Student: The target is a GGDEF domain-containing protein from Aliarcobacter.

Target sequence: MDYFKKVNDNFGHQIGDEVLIESAQVLSKNIRNVDILGRWGGEEFLVICPETKIEDAIKVASHINAAIKLHKFTTYPNTVTISLGVATFSKHIKNVDDIILNADKALYQAKEEGRDKVIAFYE

Starting minibinder: DPSFDVFILLVELVFTDDDPDELLPPSEYRRARTPSDGDHAAEATVSRDDDDDSIVLTFTLRFADGSRSTFELTLPRPFLQ

Co-folded model of the target and the binder:
Amino acid sequence: MDYFKKVNDNFGHQIGDEVLIESAQVLSKNIRNVDILGRWGGEEFLVICPETKIEDAIKVASHINAAIKLHKFTTYPNTVTISLGVATFSKHIKNVDDIILNADKALYQAKEEGRDKVIAFYE
Amino acid sequence: DPSFDVFILLVELVFTDDDPDELLPPSEYRRARTPSDGDHAAEATVSRDDDDDSIVLTFTLRFADGSRSTFELTLPRPFLQ
């Protein structure tokens, strides 16, 4: 068992954190001024697109997908892509958790279908 | 004065060893379900209140049947660390 590899991975390489920071910067530069970006989890972000038609929301999603894929990361030598689940409010939504669940279902489907894509889910 | 909605995009990073030239074309749009007319907001307003560590969003929605809903969502700021 290579003990030094575990120590080096833990201390010397914060590549994941740098990818997250650079990704947030790329996302921020490629969304609209009215759009809102927040970190949702470890590898997840949430983008809120207010006052938006479905076609424009998909355009935002497609733009950020392309921007991340084409970005050359400082320390990570390989490609990073994003998968996106898109959802919107409806009168059947009882709380914000329901719309997040719909977006998560769409994201799961994007990952099941090969990743690097946008899926929209409505109910 | 067109009808506008609020969309939420849940974005997950995917780390890959693949060469960019070997990947599928950039983003594909697919609709999992078709929205029903009248079930979506006819009008939506988002207000934003920024704290040191988070962004609090308040959504005020009015639907075609005249009903209204208000929701709050708290987002951590990007890379607050």

All structures and binding effects here are computed, not measured.

What happens with the binder mutations D5->Q, in a loop, and E12->S, on strand 1?

Tutor: This mutant is a better predicted binder and becomes the reference. E12 forms a salt bridge with target K111 but lies near the target's negative E43 and E44. Serine hydrogen-bonds to that lysine and probably relieves the repulsion. Q5 keeps the backbone bonds to target E51 and T52, and may also contribute.

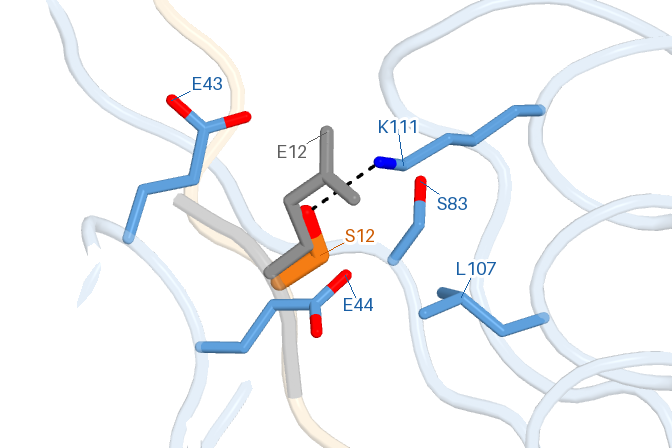
E12->S, with the old side chain gray, the new one orange, and target E43, E44 and K111 blue. Here and below, any dashes link polar atoms that lie close in one sampled model; the text counts only contacts that most of the models share.

Student: What about adding L10->K on strand 1 and P35->I in a loop?

Tutor: The pair is predicted to be very damaging. In the reference, L10 rests against target W40, L46 and L107, and P35 against target E123. The mutant has no reliable binding arrangement, so its contacts cannot tell us which mutation is responsible.

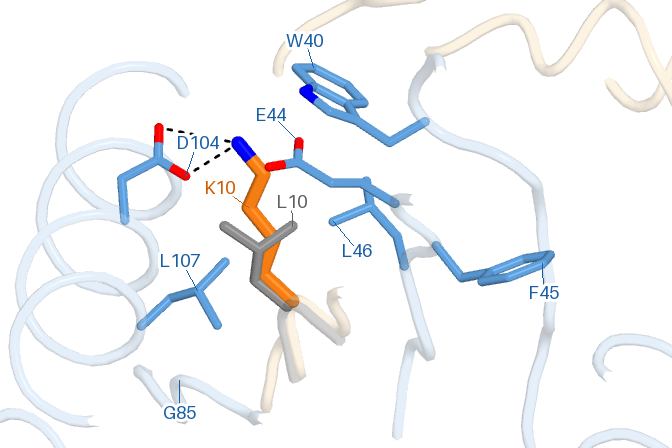
L10->K among target W40, E44, L46 and D104.

Student: And P26->S in a loop, with I55->V on strand 3?

Tutor: They are predicted to be tolerated, with no gain, so the reference stays. Position 26 trades packing against target V118 for glancing contacts, and the shorter valine hardly reaches target I36. Binder E28 gains a salt bridge to target K117, which may compensate.

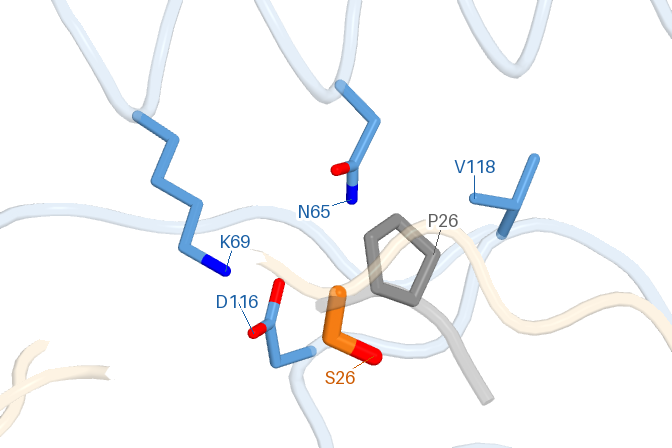
P26->S near target N65, K69, D116 and V118.

Student: How do F7->N on strand 1 and R30->W in a loop fare?

Tutor: They are predicted to destabilize the complex severely, leaving the binder's placement uncertain. F7 lies against target I54, A57 and V86, a hydrophobic patch that probably suits asparagine poorly. Tryptophan also cannot replace the salt bridge from R30 to target E113. Either loss could matter.

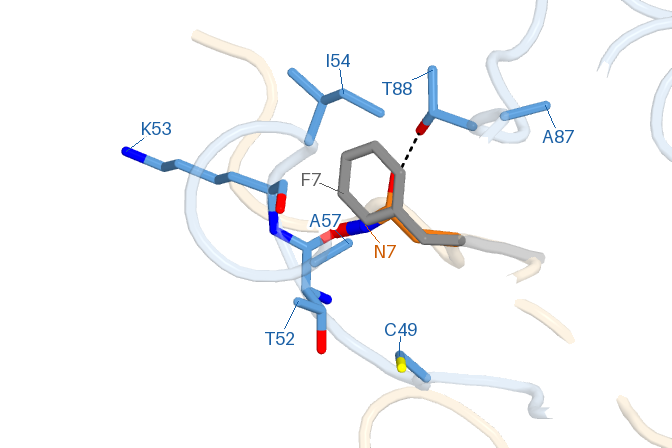
F7->N beside target C49, I54, A57 and T88.

Student: What do L9->Y and L10->F do on strand 1?

Tutor: They give a far poorer predicted binder. Y9 keeps the leucine's contacts with target V47, C49, A61 and V86 and adds a hydrogen bond to the backbone of target A57. F10 keeps its neighbors and also reaches target E44. These contacts don't explain the drop, though the larger rings may crowd the strand.

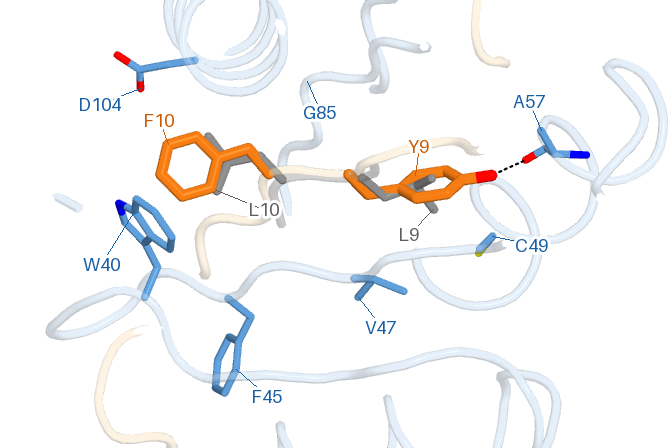
L9->Y and L10->F with target W40, V47, A57 and D104.

Student: Suppose we take L57->Q on strand 3 and E72->R on strand 4?

Tutor: That is predicted to be highly damaging, and no dependable complex emerges. L57 covers target I36 and I48, whereas E72 only grazes target V96. A polar amide against those isoleucines is the likelier problem, but the mutations aren't separated.

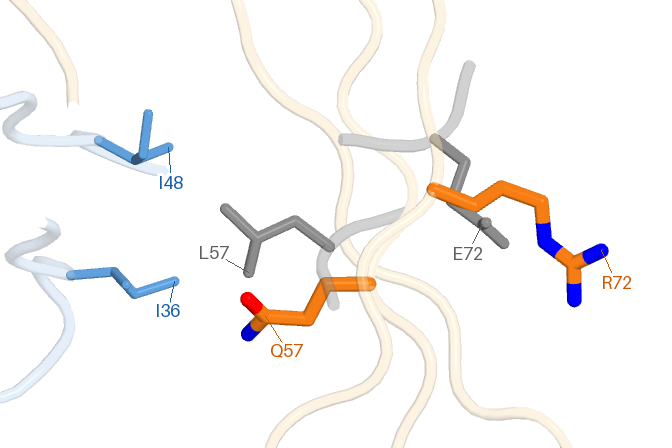
L57->Q and E72->R, overlaid on the reference's pose, with target I36 and I48.

Student: What about the loop mutations R30->M and D39->M?

Tutor: This is a much poorer predicted binder, with no clear position on the target. Methionine can reproduce neither the charge that R30 offers target E113 nor the carboxylate of D39, which hydrogen-bonds to target H92. These polar contacts may help anchor the loop.

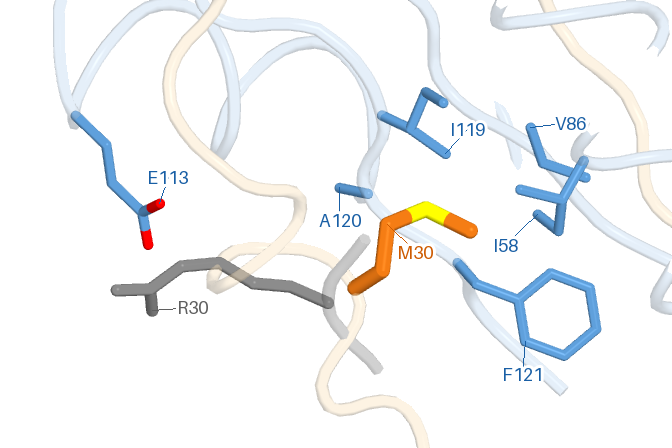
R30->M, overlaid on the reference's pose, near target E113, I119 and F121.

Student: And L10->K with V14->D, both on strand 1?

Tutor: Together they are predicted to be tolerated, about level with the reference, which stays. K10 keeps much of the leucine's packing and adds salt bridges to target E44 and D104. D14 adds hydrogen bonds to target T81 and S83, although the cost of stripping water from both charges may cancel the gains. Since lysine can fit here, suspicion for the earlier loss shifts toward P35->I or that particular pairing.

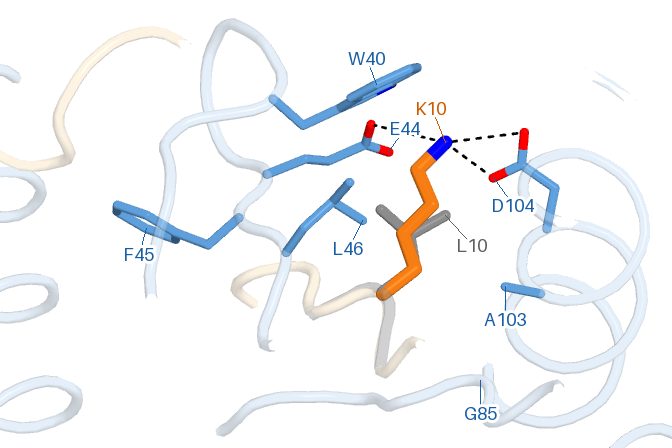
L10->K surrounded by target W40, E44, L46 and D104.

Student: What is the effect of R30->N in a loop and F63->N on strand 3?

Tutor: It is predicted to be severely damaging, and where the binder sits becomes unclear. Short, neutral asparagine cannot match the salt bridge from R30 to target E113, and it lacks the broad ring that F63 lays against target S90 and K91. Losing the arginine again accompanies a large drop, which suggests it matters, though a second mutation is present each time.

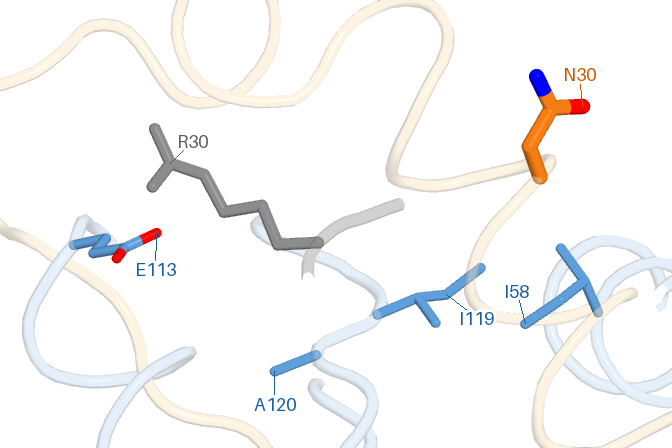
R30->N, overlaid on the reference's pose, near target I58, E113, I119 and A120.

Student: What comes of F4->R and P35->G, both in loops?

Tutor: Predicted binding is about unchanged, and neither is kept. Like phenylalanine, R4 lies along target E51, T52 and K53. Its new hydrogen bond to the target's E51 backbone may be offset by repulsion from target K53. G35 gives up most of the proline's contact with target E123, so that packing seems dispensable.

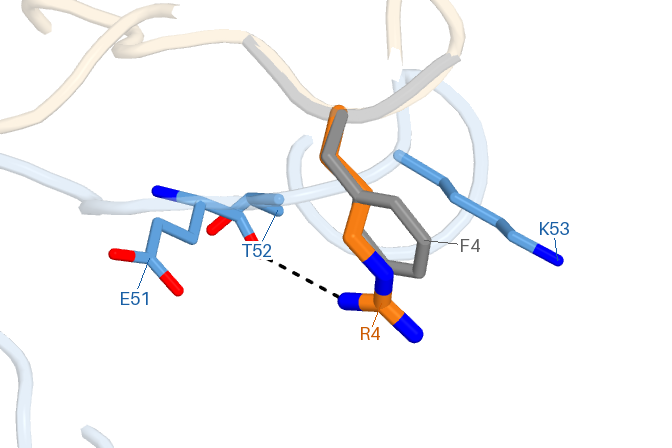
F4->R alongside target E51, T52 and K53.

Student: How about S3->W in a loop and F63->M on strand 3?

Tutor: They are predicted to destabilize the complex greatly, and the new contacts cannot be trusted. S3 only brushes target T52, K53 and I54, while F63 presses against target S90 and K91. Added bulk at position 3 or the missing ring at 63 could be responsible.

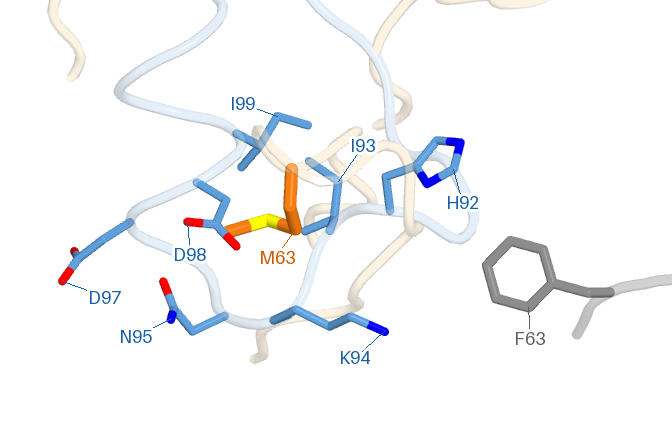
F63->M, overlaid on the reference's pose, near target H92, I93 and K94.

Student: And L13->H on strand 1 with F59->Q on strand 3?

Tutor: The result is a far poorer predicted binder, without a convincing fit. L13 contacts target F45 and V80, and F59 contacts target I48 and F89. Both replacements are more polar, which probably suits these oily surfaces badly.

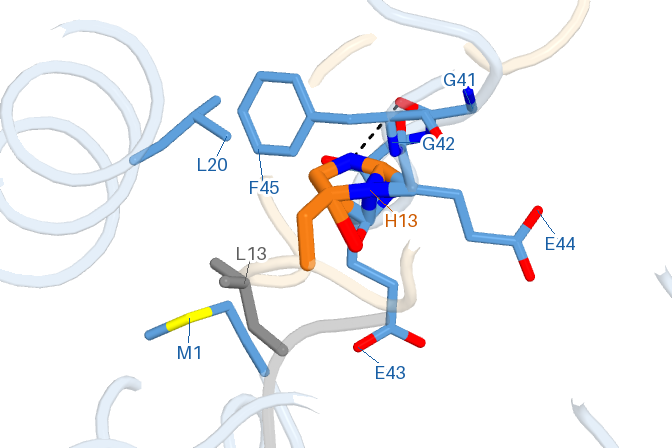
L13->H near target L20, E43, E44 and F45.

Student: What follows from L10->A on strand 1 and A41->Q in a loop?

Tutor: These are predicted to be strongly damaging. A10 keeps the backbone bond to target G85 but no longer reaches target W40, L46 or D104. Q41 loses only a faint contact with target F89, so the space left at position 10 is the likelier cause.

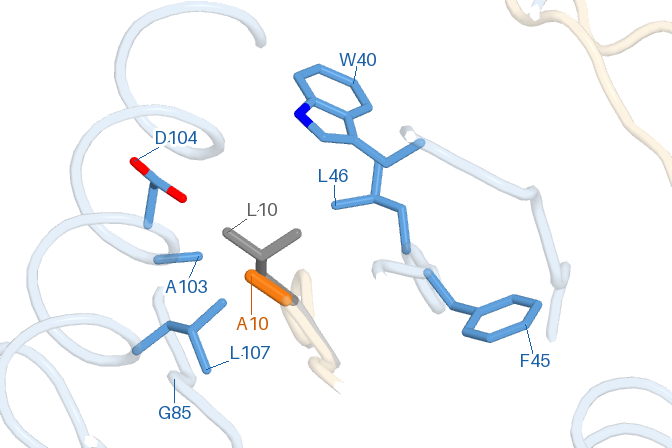
L10->A among target W40, L46, A103 and L107.

Student: What about F4->P and E28->S in the loops?

Tutor: They are predicted to be tolerated but bring no advantage, so the reference stands. P4 stays against target E51 and T52 while losing target K53. S28 forms a backbone bond to target V118, where E28 merely skims target I119. The changes may balance out.

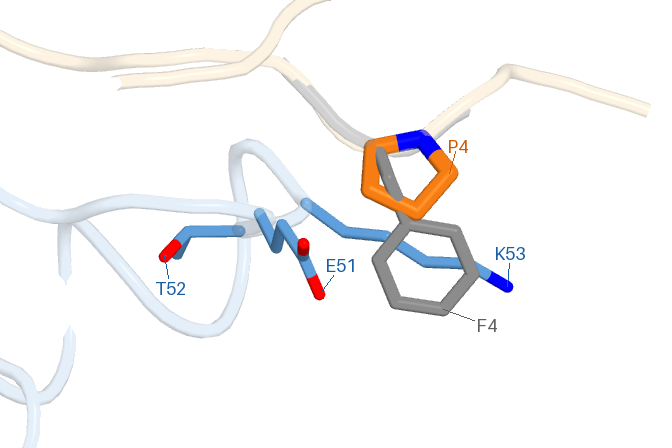
F4->P beside target E51, T52 and K53.

Student: And I8->N on strand 1 with P35->K in a loop?

Tutor: The combination is predicted to destabilize the complex sharply, leaving no well-defined arrangement. I8 nestles against target I48 and I99, where asparagine would probably lack hydrogen-bond partners. Replacing P35, next to target E123, could also disturb the loop.

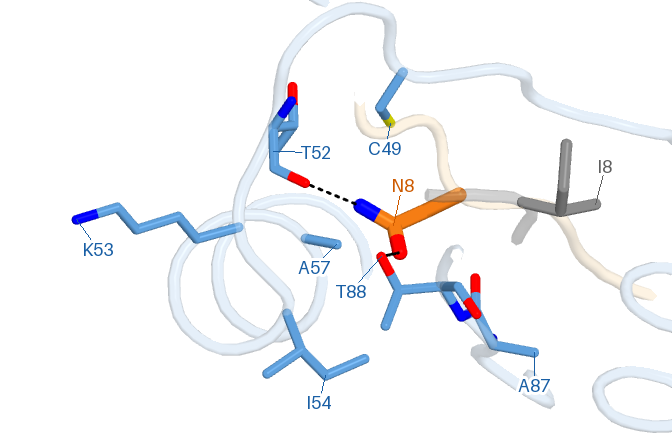
I8->N with target C49, A87 and T88.

Student: How does L10->K on strand 1 do with P76->E on strand 4?

Tutor: The pair is predicted to be advantageous and gives the new reference. K10 gains salt bridges to target E44 and D104 while retaining packing against target L46 and L107. P76 scarcely meets target R39, whereas E76 rests against it and forms a backbone hydrogen bond. As the other L10->K mutants bring no gain, P76->E probably contributes, alone or together with the lysine.

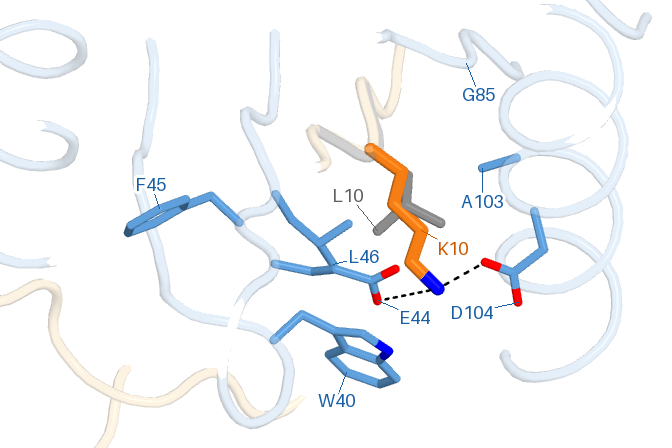
L10->K next to target W40, E44, L46 and D104.

Student: Which design is best overall?

Tutor: The one carrying D5->Q, L10->K, E12->S and P76->E, a far better predicted binder than the start, with a confidently modelled interface.

Final sequence: DPSFQVFILKVSLVFTDDDPDELLPPSEYRRARTPSDGDHAAEATVSRDDDDDSIVLTFTLRFADGSRSTFELTLERPFLQ

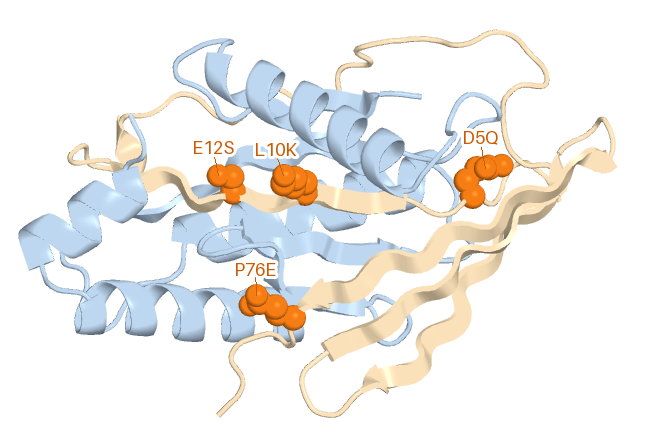
The final complex, with the target pale blue, the binder pale orange and the mutated side chains as orange spheres.

Student: What does this target want from a binder?

Tutor: The predictions favor a binder strand 1 that pairs its backbone with target strands on both sides and presents hydrophobic side chains at F7, I8, L9, V11 and L13. Position 10 suits leucine or lysine, whose long chain packs while its tip reaches the target's acids. At position 12, small, neutral serine appears preferable to glutamate.

They also favor keeping the binder's hydrophobic L57, F59 and F63 and charged R30 and D39, with a backbone bond from position 76 to target R39. Binder positions 4, 26, 28 and 55 look more forgiving. Because the mutations come in pairs, each preference is an inference, but the predictions argue against polar groups on the hydrophobic anchors, aromatic rings at 9 and 10 together, a tiny side chain at 10, and removing the charge at 30.